Researcher: The target is an anti-sigma-28 factor FlgM C-terminal domain-containing protein from Pseudomonadota: MAQQMGSGEIADLVHQMEQSEDDPRRCYALVKQRISEFRQSGYAIPDDLVRMERALMVECMQASQGR

The starting binder is an antibody Fv: VH: EVQLVESGGGLVQPGGSLRLSCAASGFTFRNYSMNWVRQAPGKGLEWVSYIFKYGALEYYADSVKGRFTISRDNAKNSLYLQMNSLRAEDTAVYYCARLAKKSGSGYYFDHWGQGTLVTVSS VL: DIQLTQSPSSLSASVGDRVTITCQASQDENGPSNWYQQKPGKAPKLLIYDTSKLYTGVPSRFSGSGSGTDFTFTISSLQPEDIATYYCQQDDYFPRTTFGGGTKVEIK

Co-folded model of the target and the binder:
């Protein structure tokens, strides 16, 4: 069963990322901070955040290479 | 100029599959979250799916969840919709739509493709 | 889930008439409305965003207003090229969104 704790927090994070600059590094930092907050609180990290972290790392590598 | 061009529609039997594509040009595709919106013949607009600009986060209307998969390839400036287990009620024109950036208090679609028709019929 | 009730479902008016379309949300939430025009056989086009802001290139005869659950879209002086179906749209807990049922506008 999917972890339900934090679904409002994931929605807030997505809203923040939609409003952020066109720089995947900013979004990557936001996702990493949110993952850290789940760890500190003792809650399981939602699979969506893990997938977002991986995807954003790839986007950051591609942006660096395409500069 | 911003262009979105859908393709991949056609006639398919119930239970079948189709893959729709949307080719983007005239803007930096990877900076925009993208959506699919459909319209059954003679009916209104229905939101189908959303994908975040950098991928990995996808949302679906309840009517298609588990059957449809949205994806994107930012290197190819392309958006996709894999449609499985198709039903007659999936018959519609499917539009790809770009989510506007720097929305104020709400979100809206500032550019739409011409649409591609999917007909699900025996 | 938010449902949007758009009224009327169709209307017929003369060139030069003032046309008003309403969109009512099923829940008392403070989200803005957006409005799209769709001509027969064509894709929708954005006209109004954030309740009252005109999108680039949209004629000033189009306007929007509202708050809470009640939103209106107005064409101050109907033109022949305004024959279309008009849709309101509002977020239903982003990124989910909902459209009204549409209003078909015809010329008498």
């Amino acid at each position: 069963m999917a972890q339900q704790m934090g679904s409002g927090e994931i929605a807030d994070l997505v809203h923040q990322m939609e409003q952020s600059e066109d720089d995947p590094r900013r979004c990557y930092a936001l996702v990493k901070q949110r993952i850290s907050e789940f760890r500190q609180s003792g809650y399981a990290i939602p699979d969506d955040l893990v997938r977002m972290e991986r995807a954003l790392m790839v986007e950051c590598m591609q942006a660096s290479q395409g500069r | 100029e911003v262009q979105l061009v859908e393709s991949g529609g056609g006639l398919v039997q119930p239970g079948g599959s189709l893959r729709l594509s949307c080719a983007a040009s005239g803007f930096t595709f990877r900076n925009y979250s993208m959506n699919w919106v459909r319209q059954a013949p003679g009916k209104g607009l229905e939101w189908v799916s959303y994908i975040f600009k950098y991928g990995a986060l996808e949302y679906y209307a309840d009517s298609v969840k588990g059957r449809f998969t949205i994806s994107r390839d930012n290197a190819k400036n392309s958006l996709y919709l894999q449609m499985n287990s198709l039903r007659a009620e999936d018959t519609a024109v499917y539009y790809c739509a770009r989510l506007a950036k720097k929305s104020g208090s709400g979100y809206y679609f500032d550019h739409w493709g011409q649409g591609t028709l999917v007909t699900v019929s025996s | 889930d938010i449902q949007l009730t758009q009224s009327p479902s169709s209307l017929s008016a003369s060139v030069g008439d003032r046309v008003t379309i309403t969109c009512q949300a099923s829940q008392d939430e403070n989200g803005p409305s957006n409005w799209y025009q769709q001509k027969p056989g064509k894709a929708p086009k954005l006209l109004i965003y954030d309740t009252s802001k005109l999108y680039t290139g949209v004629p000033s005869r189009f306007s929007g207003s509202g708050s809470g659950t009640d939103f209106t879209f107005t064409i101050s002086s109907l033109q022949p090229e305004d024959i279309a179906t008009y849709y309101c749209q509002q977020d239903d807990y982003f990124p989910r969104t909902t459209f009204g049922g549409g209003t078909k506008v015809e010329i008498k």

How does it sit?

Modeller: Heavy-chain CDR-H2 lies against target helices, around Val14, Glu18 and Met52. CDR-H3 reaches target His15, Gln19 and Asp22, while light-chain CDR-L3 meets target Ala11, Val14 and Glu18. Numbering is sequential along each chain, not by an antibody scheme. All structures and outcomes here are computed, not measured.

Researcher: Imagine changing only light-chain tyrosine 93 to glycine. How would affinity compare?

Modeller: Predicted affinity is comparable, so the parent, our best design so far, stays. Contact with target Ala11 disappears, as does heavy-chain Tyr107's hydrogen bond to target Gln19. Neither seems essential here.

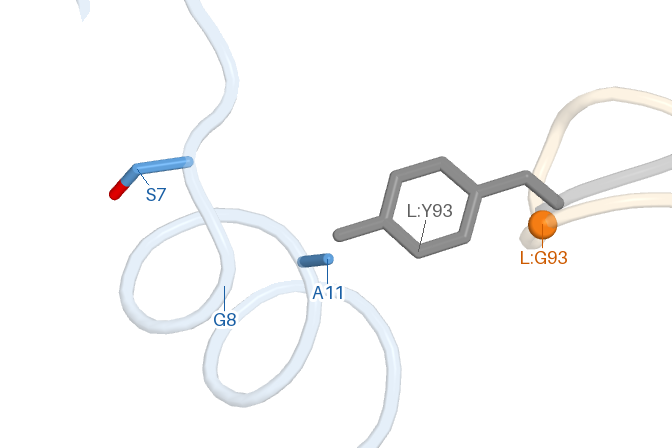
Light-chain tyrosine 93 (gray, old) to glycine (orange, new), with target Ser7, Gly8 and Ala11 in blue. In every panel, a dashed line is a polar contact in that particular model; the description keeps to bonds found in a majority of the models.

Researcher: I'm thinking about heavy-chain leucine 57 to isoleucine and serine 103 to glycine, plus light-chain phenylalanine 94 to tyrosine. Worth it?

Modeller: Not for binding; no real change is expected, and the parent stays. Heavy-chain Ile57 covers target Val14, Asp48 and Met52 as leucine does, and position 103 makes no lasting contact either way. The light-chain ring shifts from target Val14 and Glu18 to His15.

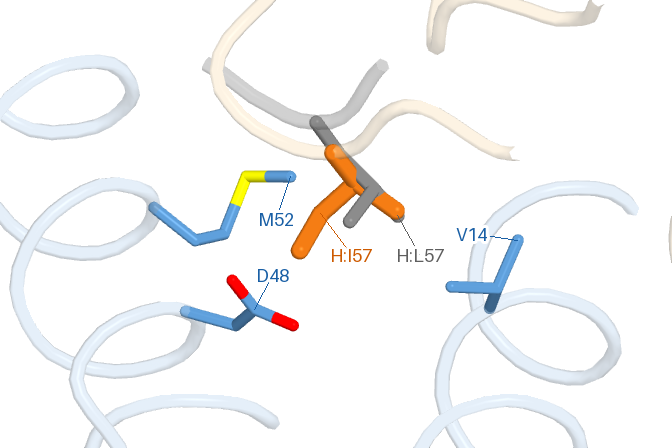
Heavy-chain leucine 57 to isoleucine, with target Val14, Asp48 and Met52.

Researcher: Does heavy-chain tyrosine 59 to phenylalanine strengthen binding?

Modeller: Yes, predicted binding improves, making this the parent. Tyrosine only grazes target Ile10, whereas phenylalanine settles against Ile10 and Ala11. Shedding the polar hydroxyl probably suits this hydrophobic patch.

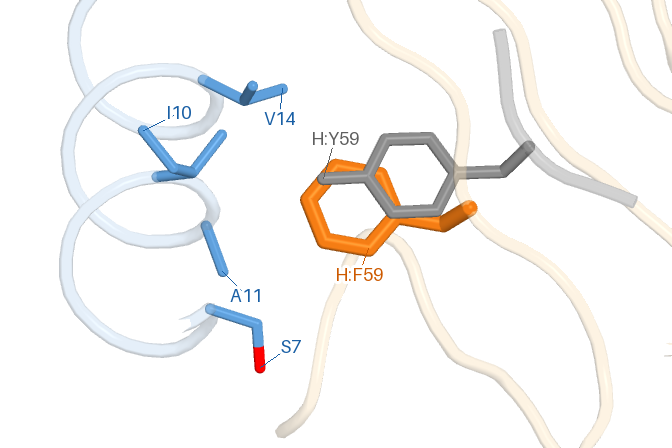
Heavy-chain tyrosine 59 to phenylalanine, with target Ile10, Ala11 and Val14.

Researcher: Suppose the next round changes heavy-chain alanine 56 to asparagine and light-chain proline 95 to phenylalanine. How would affinity compare?

Modeller: It is predicted to be lower, so neither is kept. Heavy-chain Asn56 adds a hydrogen bond to target Arg51's backbone but trades Met52 for Ala55. Light-chain Phe95 reaches target Val14, His15 and Glu18 instead of Ala11. Heavy-chain Phe59 loses its hydrophobic patch, which may explain the drop, though either mutation could be responsible.

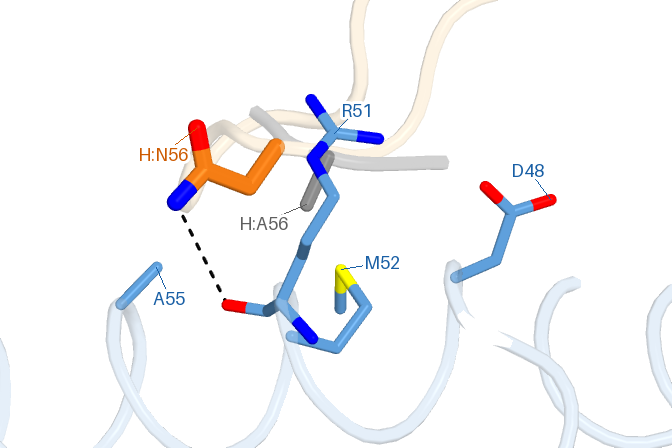
Heavy-chain alanine 56 to asparagine, with target Arg51, Met52 and Ala55.

Researcher: Is heavy-chain alanine 56 to glycine worth making?

Modeller: Not alone; expected binding is about the same, so the parent stands. Packing against target Arg51 and Met52 goes, but the backbone hydrogen bond to Arg51 survives. The methyl group appears dispensable.

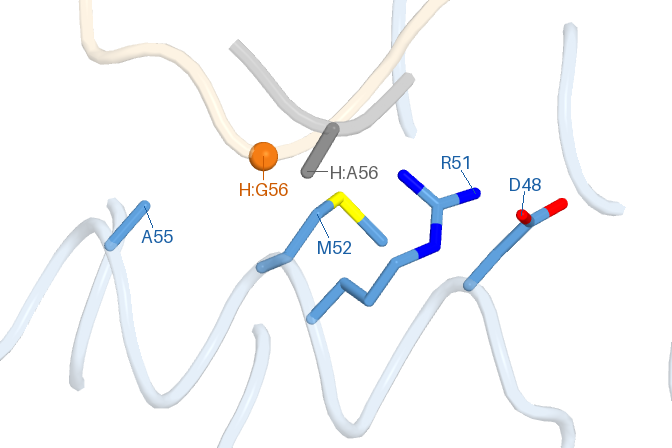
Heavy-chain alanine 56 to glycine, with target Arg51 and Met52.

Researcher: Does binding strengthen with heavy-chain alanine 56 to glycine, leucine 57 to alanine and lysine 101 to tyrosine together?

Modeller: Yes, modelled binding strengthens, and all three carry forward. Heavy-chain Gly56 keeps its backbone bond, and Ala57 touches only target Met52. Heavy-chain Tyr101 replaces a salt bridge to target Asp22 with packing and a hydrogen bond at Gln19. Glycine alone is neutral, which points toward the other mutations or the combination.

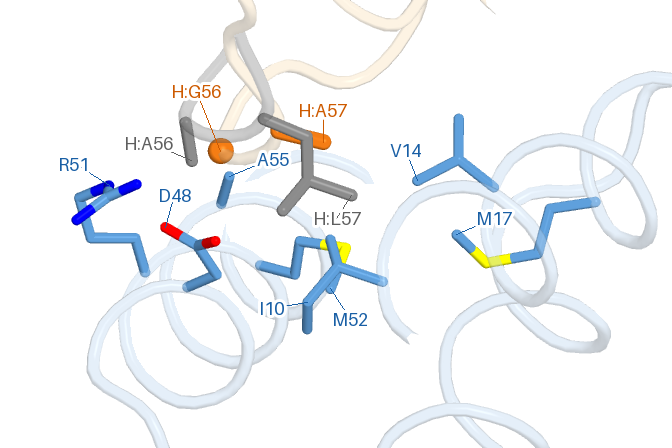
Heavy-chain alanine 56 to glycine and leucine 57 to alanine, with target Val14, Arg51 and Met52.

Researcher: Picture the parent with heavy-chain lysine 53 to asparagine and light-chain tyrosine 93 to aspartate. Where would affinity stand?

Modeller: Far lower, by prediction, so both are dropped. In the parent, the lysine only brushes target Met17, Glu18 and Ser20, and the tyrosine has no stable contact. The variant cannot be placed reliably, so contacts don't explain this. A more negative binder may suit this acidic surface poorly.

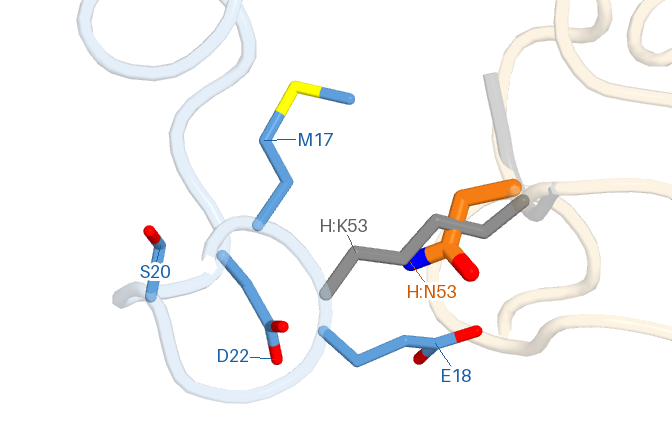
Heavy-chain lysine 53 to asparagine, overlaid on the parent's pose, with target Met17, Glu18, Ser20 and Asp22.

Researcher: What about heavy-chain tyrosine 54 to tryptophan? Worth it?

Modeller: Probably not; binding is predicted to fall, so tyrosine stays. Both rings lie against target Pro24, Cys27, Leu56 and Glu59, but tryptophan loses the hydrogen bond to Asp23's backbone. Heavy-chain Asn31 and Asn74 lose hydrogen bonds too. Although others form elsewhere, tyrosine's size and hydroxyl seem to fit better.

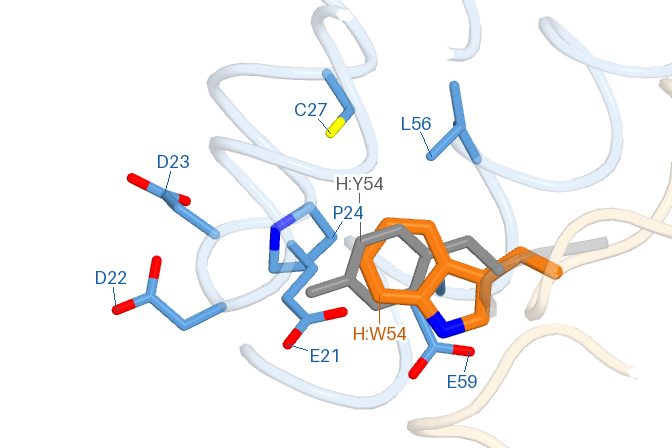
Heavy-chain tyrosine 54 to tryptophan, with target Asp23, Pro24, Cys27, Leu56 and Glu59.

Researcher: Does returning heavy-chain alanine 57 to leucine strengthen binding?

Modeller: No, predicted binding weakens, and the parent stays. Leucine adds target Val14 to its Met52 contact, but heavy-chain Phe52 loses target Val14, heavy-chain Phe59 loses target Ala11, and heavy-chain Tyr101 loses its hydrogen bond. Leucine may be nudging its neighbours out of place.

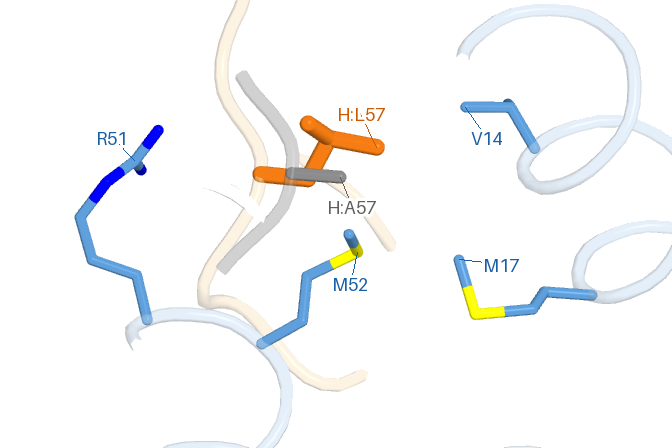
Heavy-chain alanine 57 to leucine, with target Val14 and Met52.

Researcher: Imagine heavy-chain alanine 57 to valine with tyrosine 101 to tryptophan. How would affinity compare?

Modeller: Predicted affinity is higher, and this becomes the parent. Heavy-chain Val57 adds target Val14 to Met52, while heavy-chain Trp101 gives up a hydrogen bond but spreads across target Glu18 and Gln19. Heavy-chain Glu58 regains its salt bridge to target Arg51. Compact valine and the broader ring may both help; this round doesn't separate them.

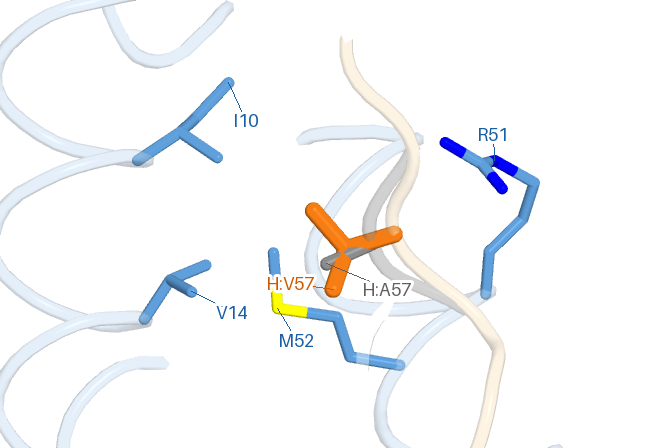
Heavy-chain alanine 57 to valine, with target Ile10, Val14 and Met52.

Researcher: Would heavy-chain valine 57 to leucine, phenylalanine 59 to tyrosine and tryptophan 101 to tyrosine be worthwhile?

Modeller: Probably not; a large loss is predicted, so none is kept. Heavy-chain Leu57 extends to target Asp48, heavy-chain Tyr59 scarcely reaches target Ile10, and heavy-chain Tyr101 leaves target Glu18. The backbone bond from heavy-chain Gly56 also goes. Earlier single mutations suggest that Leu57 and Tyr59 both contribute.

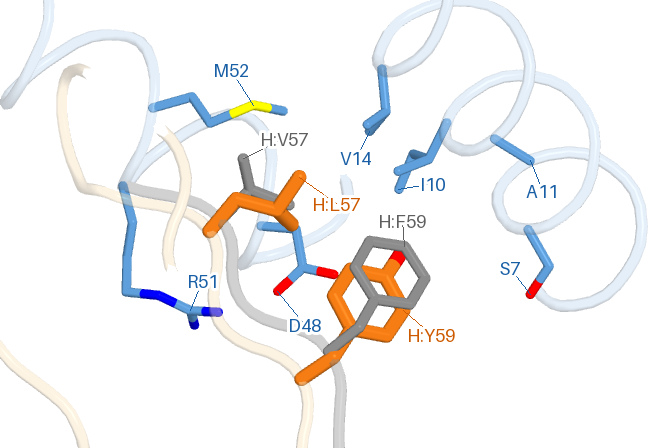
Heavy-chain valine 57 to leucine and phenylalanine 59 to tyrosine, with target Ile10, Ala11, Val14 and Met52.

Researcher: Do heavy-chain lysine 53 to phenylalanine and phenylalanine 59 to leucine, with light-chain phenylalanine 94 to asparagine, strengthen binding?

Modeller: No, computed binding is far weaker, and the parent holds. The mutations remove a lysine now paired with target Asp22, one ring against target Ile10 and Ala11, and another against His15 and Glu18. With no trustworthy structure for the variant, its contacts and the cause remain uncertain.

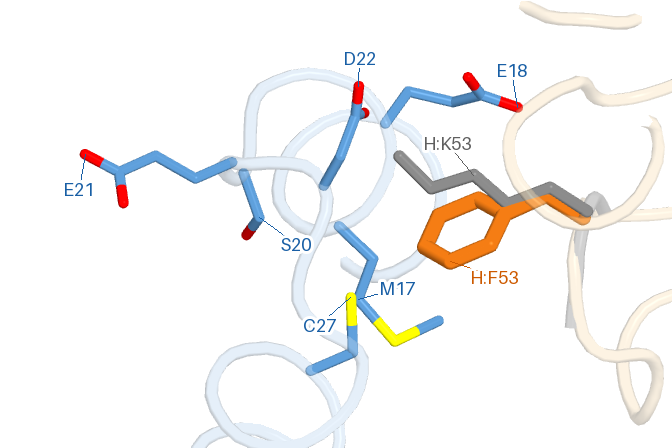
Heavy-chain lysine 53 to phenylalanine, overlaid on the parent's pose, with target Met17, Glu18 and Asp22.

Researcher: If only heavy-chain tyrosine 50 changes to glycine, how would affinity compare?

Modeller: It is predicted to be far lower, so tyrosine stays. Its ring rests on target Val14 and its hydroxyl bonds to Glu18; glycine does neither. Heavy-chain Trp101 also loses target Glu18, suggesting that the tyrosine supports the surrounding interface.

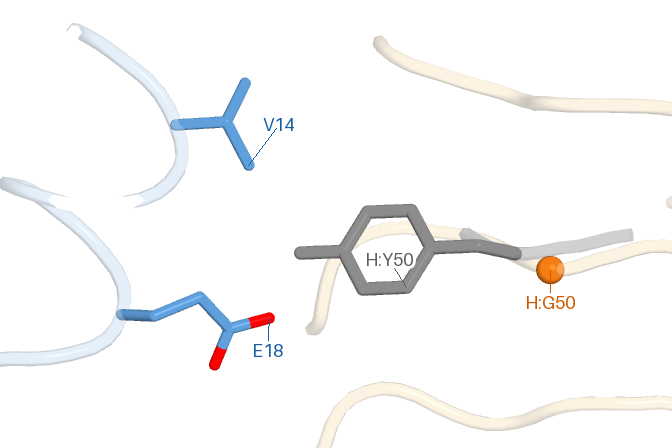
Heavy-chain tyrosine 50 to glycine, with target Val14 and Glu18.

Researcher: Consider heavy-chain glutamate 58 to lysine and tryptophan 101 to tyrosine, plus light-chain phenylalanine 94 to tryptophan. Worth it?

Modeller: Probably not; binding is expected to fall sharply, so the parent remains. Heavy-chain Lys58 loses the salt bridge to target Arg51 and may repel it. Heavy-chain Tyr101 bonds to target Gln19 but leaves Glu18, while light-chain Trp94 adds target Val14. The charge reversal is a plausible cause, but it isn't isolated.

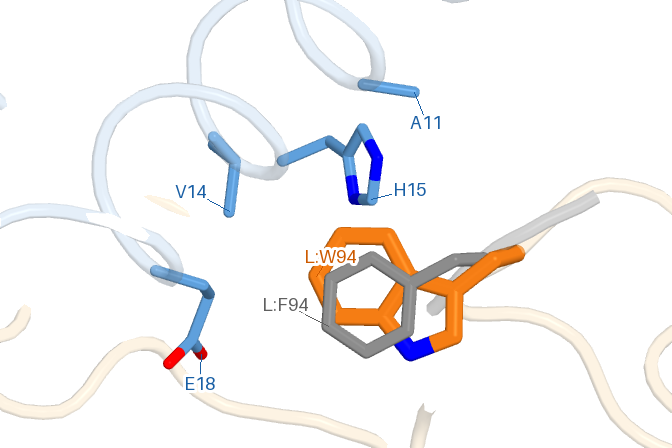
Light-chain phenylalanine 94 to tryptophan, with target Val14, His15 and Glu18.

Researcher: Does heavy-chain asparagine 31 to serine with light-chain phenylalanine 94 to leucine strengthen binding?

Modeller: No, modelled binding weakens, and neither is kept. Heavy-chain Ser31 hydrogen-bonds to target Asp22 rather than resting against it, and heavy-chain Lys53 loses its salt bridge there. Light-chain Leu94 merely skims target Ala11 and His15, whereas phenylalanine covers His15 and Glu18. Either loss could matter.

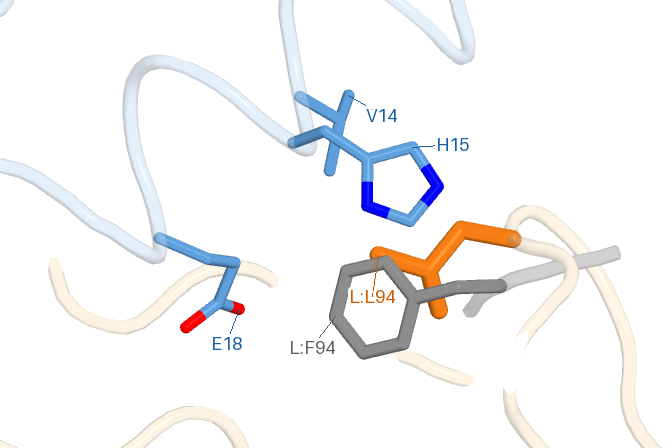
Light-chain phenylalanine 94 to leucine, with target Val14, His15 and Glu18.

Researcher: Which design comes out best?

Modeller: The current parent, predicted to bind far better than the start, with a confidently modelled interface. It carries heavy-chain alanine 56 to glycine, leucine 57 to valine, tyrosine 59 to phenylalanine and lysine 101 to tryptophan.

Its sequence is: VH: EVQLVESGGGLVQPGGSLRLSCAASGFTFRNYSMNWVRQAPGKGLEWVSYIFKYGGVEFYADSVKGRFTISRDNAKNSLYLQMNSLRAEDTAVYYCARLAWKSGSGYYFDHWGQGTLVTVSS VL: DIQLTQSPSSLSASVGDRVTITCQASQDENGPSNWYQQKPGKAPKLLIYDTSKLYTGVPSRFSGSGSGTDFTFTISSLQPEDIATYYCQQDDYFPRTTFGGGTKVEIK

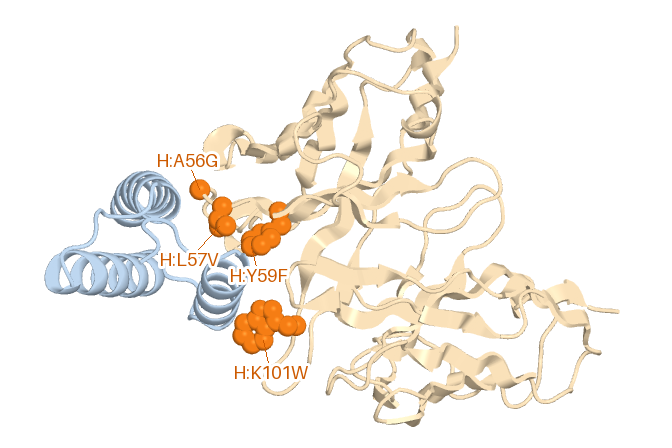
The whole final complex, with the target pale blue, the binder pale orange and side chains that differ from the start as orange spheres.

Researcher: What does this target want from a binder?

Modeller: The predictions favor aromatic rings matched to their surroundings. On the heavy chain, that means Tyr50 and Tyr54, which both pack and hydrogen-bond, to target Glu18 and the Asp23 backbone respectively. Against target Ile10 and Ala11, they prefer hydroxyl-free heavy-chain Phe59. Beside target Val14 and Met52, they favor a compact hydrophobic residue at heavy-chain 57, with glycine or alanine at 56.

Less certainly, since the evidence comes from combined mutations, they favor heavy-chain Trp101 and light-chain Phe94 over target His15, Glu18 and Gln19, and complementary charges: heavy-chain Lys53 for target Asp22, and heavy-chain Glu58 for target Arg51. They argue against removing those charges, stripping the ring from heavy-chain 50, enlarging 54 to tryptophan or restoring leucine at 57. A larger side chain can gain a contact while costing its neighbours theirs.